# Engineering a nanobody against SixA

The target is SixA, a putative phosphohistidine phosphatase from *Imperialibacter*.

Target sequence: MVKKLLIVRHAEAGEADHGSKDIERYLTRSGQREAVHTGMYIKRHDLVPNLMVTSSAIRAFQTAQTIAEQIKYPAEEIQEDQELYDASVRIFLRIVNELDVNCQSVLFVGHNPTVSYMAELLTGETVGNMEPGSLVEIHFPMDSWKEVSQNTGKLIQYITPGQIEEDEHRPDN

Starting nanobody sequence: QVQLQESGGGLVQAGGSLRLSCAASGSISKNAFMGWYRQAPGKQREFVAISAGRYIKYAGSVKGRFTISRDNAKNTVYLQMNSLEPEDTAVYYCNVYLLGDQYWGQGTQVTVSA

The predicted pose of the binder on its target:
């Protein structure tokens, strides 16, 4: 069986309201649309995960919830992980290594630069800076998440909300 | 279009409690983000608390003293404010985030005297 890891960078967020802290920033209207597109892509391509995990930041949870709505994943089943807000790649890898062996597919919503570095660490591929709301899909030919480490994953795709939107708006003239 | 009506503000002595209510017009998903902001005189509006289903967050300055809750049947969000301090004096605004847009009430004044 193939273990499947989906990494999403949270969608575009606005500036903090005056006096509010970074962790309290909301998605913009554009960011909301990005998360919808990513969720629709996940649904359309049969990428619905067994588990959704998100950073505690409001913008990350809003991204995860919007995706969950598109794929009909129960919002109350979304797991928060407060370590993901300020995670290093090492912390992110440990979280992945601790996943239940019976979990075959997981989607994480996190933050740059860590999500971008994680994708490059696991696959050895150059992904660059992940765009807001973008999705990386990585496959591991192994039975346990504990075996996930540097260069053990195969990069399947990197897809952005813009690419999804362009495909959806192709005219039938 | 969402319309919001706050109530429950008033004058209270330090250490006291107040409960704010915000009724929303129309049908709002139980997973919609509803919450509270406040603006003290001469200061910028700041986040207080937010609720979306079981997801709840508080500003650090109110954590442990304030509790947000909802009655989805009445489309109403509440803010229970305990152990009030003079620094909590502000106009409190109800907020709904829906599909990328934010909606605001007119606000209710809370005044905490020393």
């Amino acid at each position: 069986m193939v273990k499947k890891l989906l990494i999403v960078r949270h969608a575009e967020a606005g500036e903090a309201d005056h006096g509010s802290k970074d962790i309290e920033r909301y998605l913009t209207r554009s960011g909301q649309r990005e998360a919808v597109h990513t969720g629709m892509y996940i649904k359309r391509h049969d990428l619905v995960p067994n588990l959704m995990v998100t950073s505690s930041a409001i913008r990350a949870f809003q991204t995860a919830q919007t995706i969950a709505e598109q794929i009909k994943y129960p919002a109350e089943e979304i797991q928060e992980d407060q370590e993901l807000y300020d995670a290093s790649v090492r912390i992110f890898l440990r979280i992945v290594n601790e996943l239940d062996v019976n979990c075959q597919s997981v989607l994480f919503v996190g933050h740059n630069p860590t999500v971008s570095y994680m994708a490059e660490l696991l696959t050895g591929e150059t992904v660059g800076n992940m765009e807001p709301g973008s999705l990386v899909e990585i496959h591991f030919p192994m039975d346990s998440w504990k075996e996930v480490s540097q260069n053990t994953g195969k990069l399947i795709q990197y897809i952005t909300p813009g690419q999804i939107e362009e495909d959806e708006h192709r005219p039938d003239n | 279009q969402v319309q919001l009506q706050e109530s429950g503000g008033g004058l209270v002595q330090a250490g006291g409690s107040l409960r704010l209510s915000c009724a929303a017009s129309g049908s709002i998903s139980k997973n919609a983000f509803m919450g509270w902001y406040r603006q003290a005189p001469g200061k910028q509006r700041e986040f207080v608390a937010i609720s979306a289903g079981r997801y709840i967050k508080y500003a650090g300055s109110v954590k442990g003293r304030f509790t947000i809750s909802r009655d989805n049947a009445k489309n109403t969000v509440y803010l229970q404010m305990n152990s009030l301090e003079p620094e909590d004096t502000a106009v409190y605004y109800c907020n709904v985030y829906l599909l990328g847009d934010q909606y605001w009430g007119q606000g209710t004044q809370v005044t905490v005297s020393a």

All structures here are predicted, and every binding outcome is computed from them rather than measured.

## Step 1: Gln102→Met

Nanobody Gln102 (numbered sequentially along the chain) lies in CDR3 and rests against target Tyr26. Replacing it with methionine is expected to enhance affinity, and the mutant becomes the working design. Met102 keeps the same partner, so the gain probably comes from a nonpolar side chain suiting the aromatic ring better than an amide does.

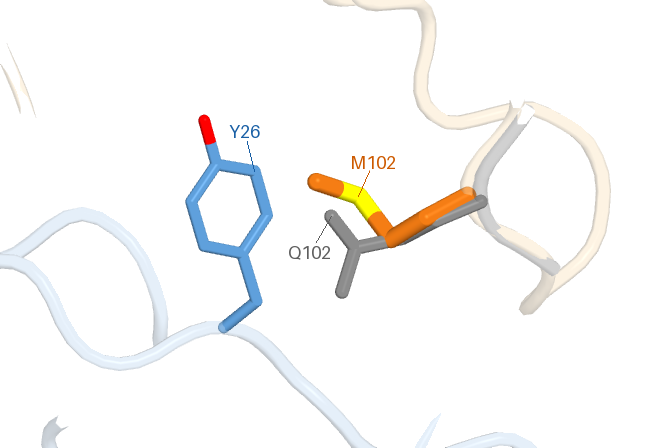
Gln102→Met beside target Tyr26, with the old side chain in gray, the new one in orange and the target residue in blue. Dashes in these pictures mark polar contacts in a single prediction; the description keeps to bonds found in a majority of the models.

## Step 2: Tyr97→Asn

Tyr97, also in CDR3, packs against target Tyr26 and Gln62 and hydrogen-bonds to target Gln32 and the Leu27 backbone. With asparagine, the modelled interaction gets weaker, so tyrosine stays. The mutant cannot be placed reliably on the target. Asparagine can form hydrogen bonds, but it lacks a ring and is probably too short to reach the same partners.

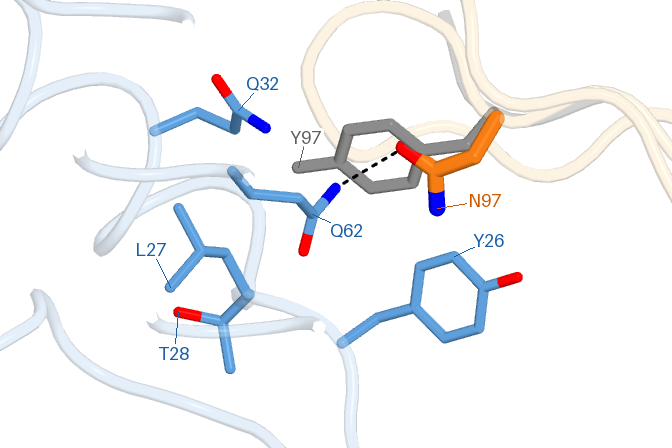
Tyr97→Asn with target Tyr26, Leu27, Thr28, Gln32 and Gln62.

## Step 3: Tyr97→Val

The same tyrosine, with its ring packing and its bonds to target Leu27 and Gln32, now becomes valine. This is predicted to be strongly deleterious and is discarded. No dependable binding geometry emerges, but a short, branched hydrocarbon presumably replaces neither the ring's surface nor its polar tip.

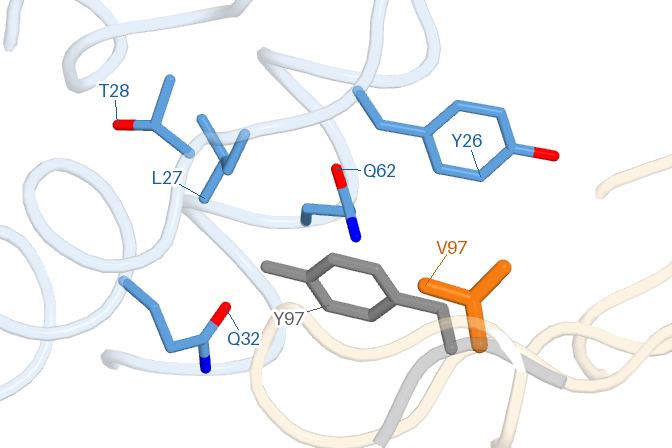
Tyr97→Val among target Tyr26, Leu27, Thr28, Gln32 and Gln62.

## Step 4: Tyr97→Phe

Phenylalanine retains the ring that meets target Tyr26 and Gln62 and removes only the hydroxyl of nanobody Tyr97. The mutation is expected to reduce affinity and is not kept. Its contacts are uncertain, but the comparison suggests that the hydroxyl matters in itself, probably through its bonds to target Leu27 and Gln32.

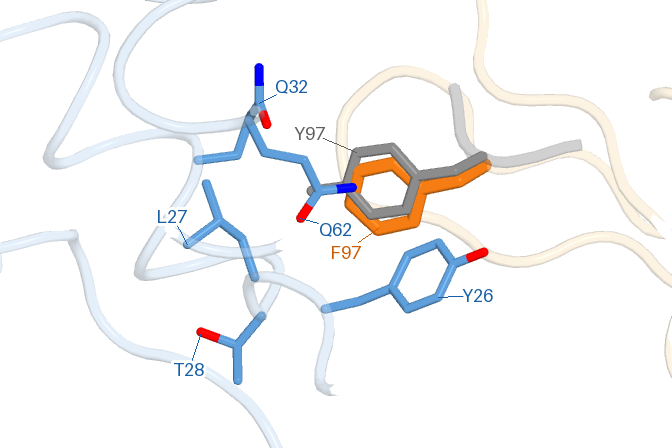
Tyr97→Phe near target Tyr26, Leu27, Thr28, Gln32 and Gln62.

## Step 5: Tyr55→His

In CDR2, Tyr55 lies against target Ile58, Phe61 and Glu80 and hydrogen-bonds to the target backbone at Ser56 and Ile58. Histidine makes the modelled interaction much weaker, and Tyr55 is retained. The resulting complex is too uncertain to interpret. A smaller, more polar ring likely falls short of the backbone and covers the hydrophobic residues less well.

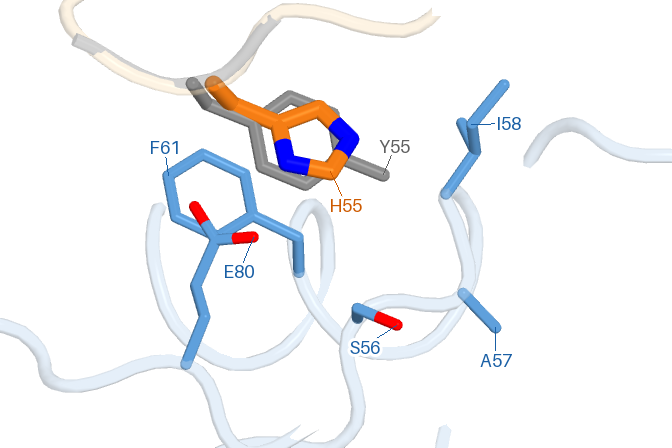
Tyr55→His with target Ser56, Ala57, Ile58, Phe61 and Glu80.

## Step 6: Leu99→Thr

Leu99 of CDR3 only grazes target Gln32. The smaller, more polar threonine is predicted to be neutral, and the working design keeps leucine. Thr99 brushes target Arg29 and Gln32, so neither side chain seems engaged enough to matter.

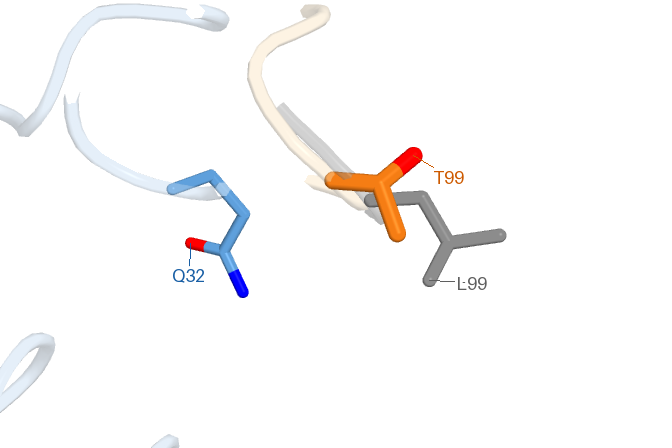
Leu99→Thr beside target Gln32.

## Step 7: Tyr58→Gln

The nanobody's Tyr58, in CDR2, has no consistent partner on the target. Glutamine leaves the expected affinity about the same and is not adopted. It makes no lasting contact either, which suggests that this position lies outside the binding surface despite belonging to a CDR.

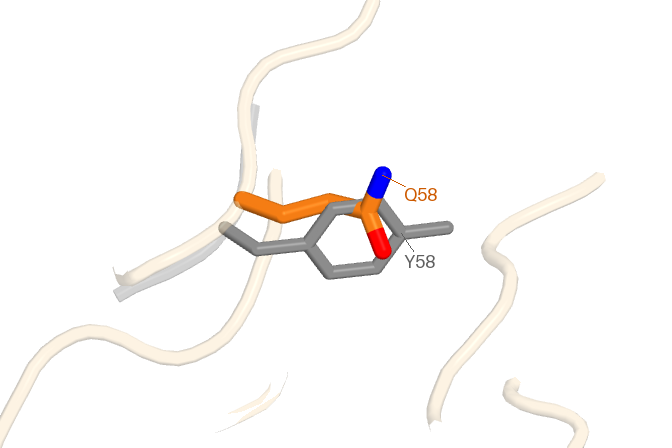
Tyr58→Gln, with no target residue close enough to be drawn.

## Step 8: Lys57→Leu

Lys57 in CDR2 touches target Ser56 and forms a salt bridge with target Glu80. Leucine is expected to enhance affinity greatly, and it joins Met102 in the working design.

The salt bridge is gone, and Leu57 packs against target Ile58 instead. Nanobody Ile50 also regains a contact with Ile58 that it had in the starting model. An exposed salt bridge often contributes little, because water solvates the separate charges well. Trading it for a hydrophobic cluster plausibly explains the gain.

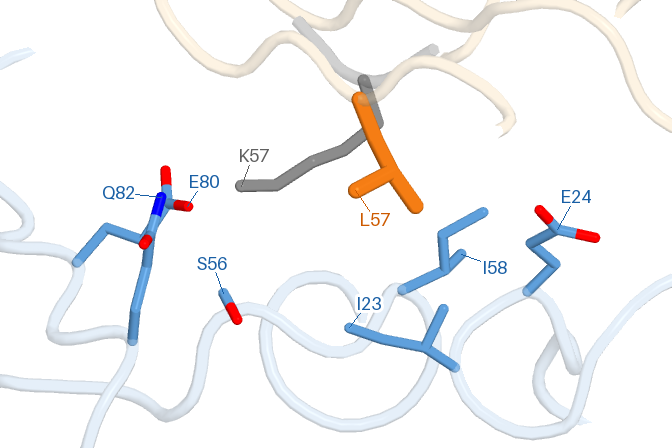
Lys57→Leu with target Ile23, Glu24, Ser56, Ile58, Glu80 and Gln82.

## Step 9: Phe33→Asp

Phe33 of CDR1 sits on a target helix, against Phe61, Gln62 and Gln65. The modelled interaction gets far weaker with aspartate, so phenylalanine remains. The mutant has no trustworthy docked position. It probably loses aromatic packing while putting a charge where shedding water is costly.

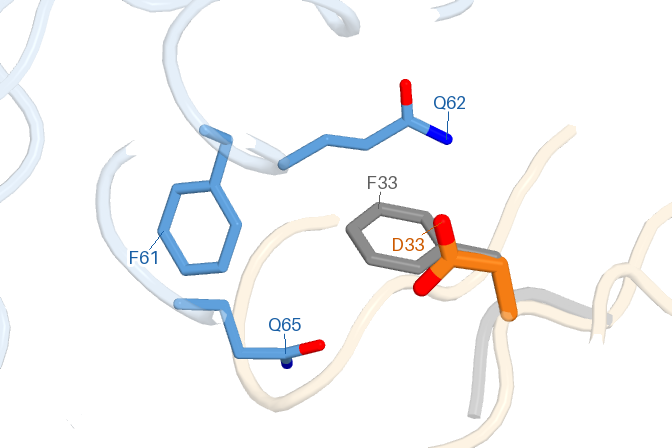
Phe33→Asp, laid onto the earlier design's pose, with target Phe61, Gln62 and Gln65.

## Step 10: Asp101→Val

Asp101 in CDR3 forms a salt bridge with target Arg29. Valine is predicted to be deleterious and is set aside.

Val101 makes only glancing contact with Arg29. Elsewhere, nanobody Phe33 exchanges target Phe61 for Ile58, and nanobody Tyr55 loses its bond to the Ile58 backbone, hinting at a shift in the interface. Unlike the mutation at position 57, this one gives up a salt bridge without forming substantial packing of its own, which may account for the different result.

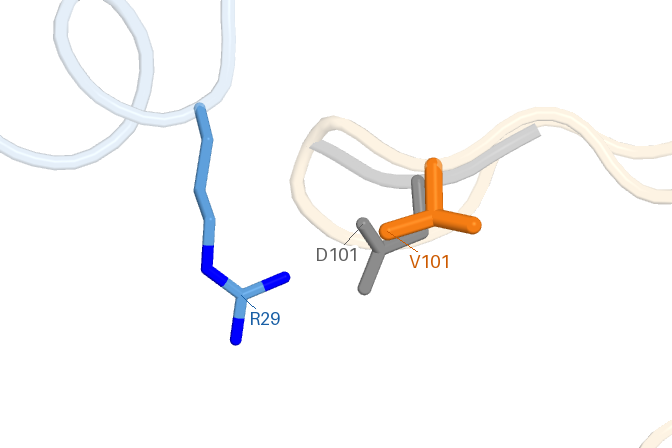
Asp101→Val beside target Arg29.

## Step 11: Ile50→Val

Ile50 in CDR2 contacts target Tyr26 and Ile58, and valine shortens it by one carbon. The modelled interaction gets much stronger, and Val50 is carried forward.

Val50 keeps the contact with Ile58 but no longer reaches Tyr26, while nanobody Phe33 now packs against both. The trimmed side chain may leave room for that ring to settle more closely onto the target. A mutation can thus act through its neighbours even as it loses a contact itself.

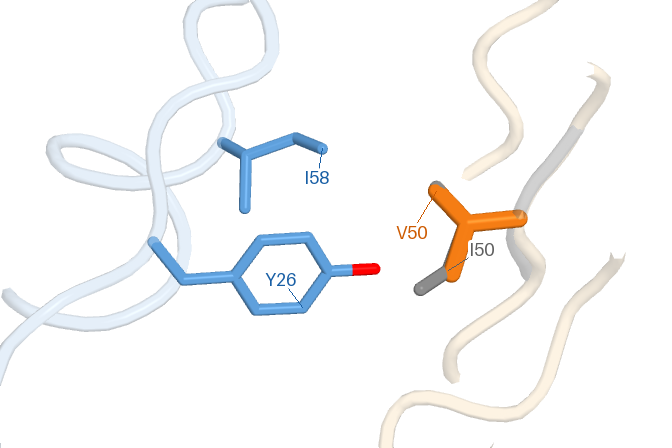
Ile50→Val with target Tyr26 and Ile58.

## Step 12: Tyr97→His

Nanobody Tyr97 now packs against target Tyr26, Leu27 and Gln62, and still bonds to Gln32 and the Leu27 backbone. Histidine is expected to reduce affinity, leaving the working design unchanged.

His97 preserves the Tyr26 contact and the backbone bond, and it hydrogen-bonds to Gln62 in place of Gln32. Packing against Leu27 and Gln62 is lost. The smaller ring apparently does only part of tyrosine's job.

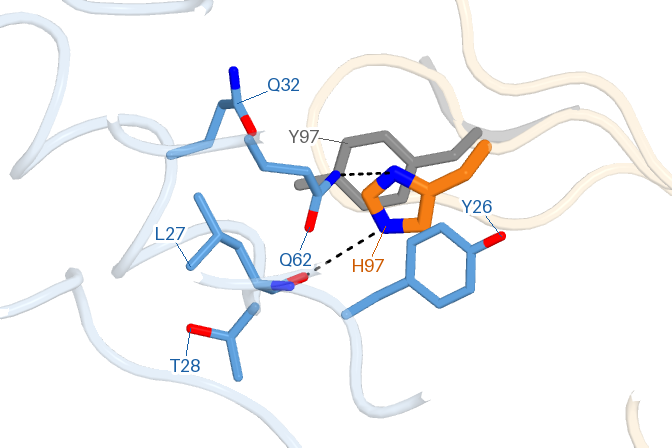
Tyr97→His with target Tyr26, Leu27, Thr28, Gln32 and Gln62.

## Step 13: Tyr55→Glu

Glutamate replaces nanobody Tyr55, which still contacts target Ile58, Phe61 and Glu80 and bonds to the backbone of Ser56 and Ile58. The mutation is predicted to be highly deleterious and is dropped. Its binding mode is unresolved. Repulsion from target Glu80 may contribute, but histidine also fares badly here, so the likelier common cause is loss of tyrosine's ring and hydroxyl.

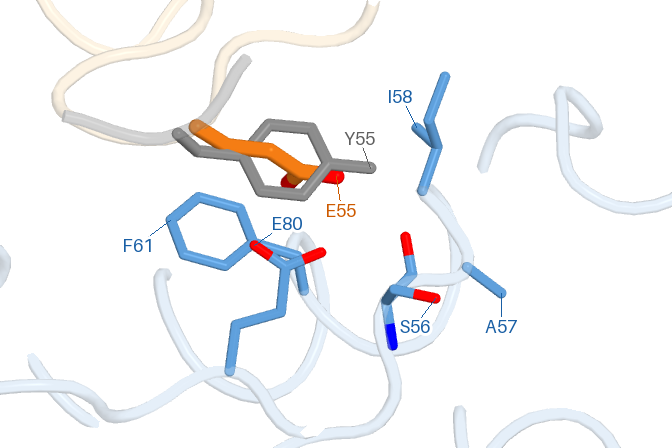
Tyr55→Glu near target Ser56, Ala57, Ile58, Phe61 and Glu80.

## Step 14: Val50→Phe

Nanobody Val50, which rests on target Ile58, becomes phenylalanine. Expected affinity falls sharply, and valine stays. Although the mutant yields no reliable complex, the order at this position (valine, then isoleucine, with phenylalanine also far behind valine) suggests that extra bulk crowds the interface.

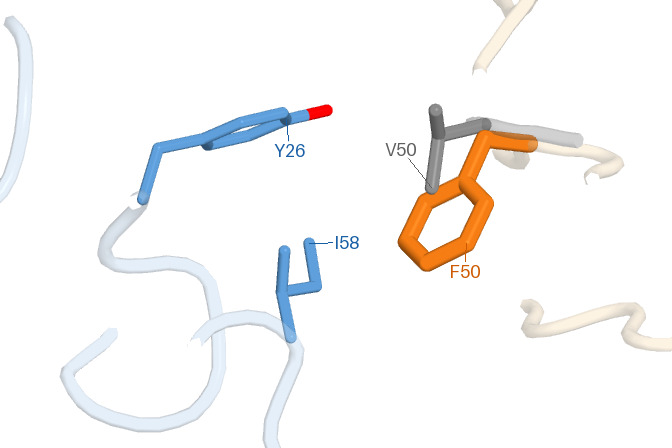
Val50→Phe with target Tyr26 and Ile58.

## Step 15: Leu99→Thr

This mutation returns in a nanobody carrying Val50 and Leu57, where Leu99 lightly touches target Arg29 and Gln32. The modelled interaction is essentially unchanged, and leucine is again retained. Thr99 makes the same marginal contacts, consistent with a position at the rim of the interface.

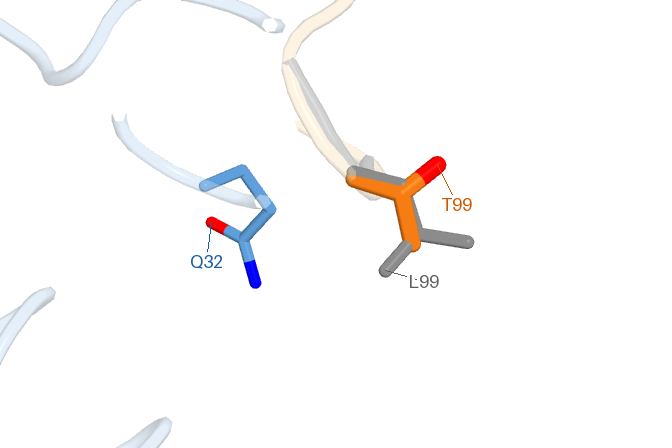
Leu99→Thr next to target Gln32.

## Step 16: Tyr97→Val

Valine is also retested at nanobody position 97, where tyrosine contacts target Tyr26, Leu27, Gln32 and Gln62. It is predicted to be deleterious, though less severely than in step 3, and is not kept. Val97 touches Tyr26 but loses the other packing and the hydrogen bonds. Improved packing around target Ile58 may now help hold the nanobody in place despite that loss.

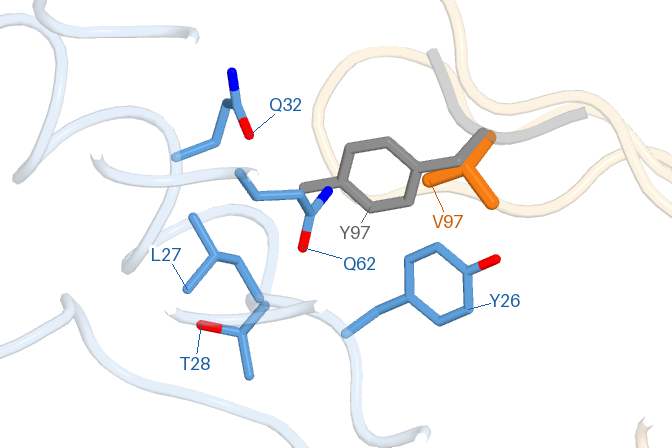
Tyr97→Val with target Tyr26, Leu27, Thr28, Gln32 and Gln62.

## The final design

The best design is Ile50→Val + Lys57→Leu + Gln102→Met. Its interface is predicted with confidence, and its modelled interaction is much stronger than that of the starting nanobody.

Final sequence: QVQLQESGGGLVQAGGSLRLSCAASGSISKNAFMGWYRQAPGKQREFVAVSAGRYILYAGSVKGRFTISRDNAKNTVYLQMNSLEPEDTAVYYCNVYLLGDMYWGQGTQVTVSA

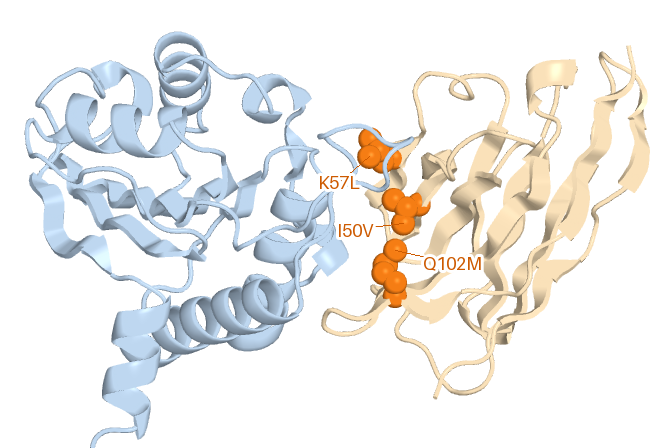
The whole final complex, with the target in pale blue, the nanobody in pale orange and the mutated side chains Val50, Leu57 and Met102 as orange spheres.

## What SixA wants from a binder

The predictions favor tyrosine at nanobody positions 55 and 97, where it combines ring packing with hydrogen bonding to the target backbone. Tyr55 serves the patch around target Ser56, Ile58 and Phe61, and Tyr97 the patch around Tyr26, Leu27 and Gln32. Every replacement tried is expected to reduce affinity, even phenylalanine at 97.

Around target Ile58 and Tyr26, the predictions favor hydrophobic side chains of well-matched size: an aromatic ring at nanobody position 33, a small valine at 50, leucine at 57 and methionine at 102. Charge is favored at 101, where aspartate pairs with target Arg29. Nanobody positions 58 and 99 appear indifferent to the mutations tested.

The changes to avoid, on these predictions, are shortening Tyr55 or Tyr97, placing an acid at 33 or 55, adding bulk at 50, and exchanging the acid at 101 for a small nonpolar residue.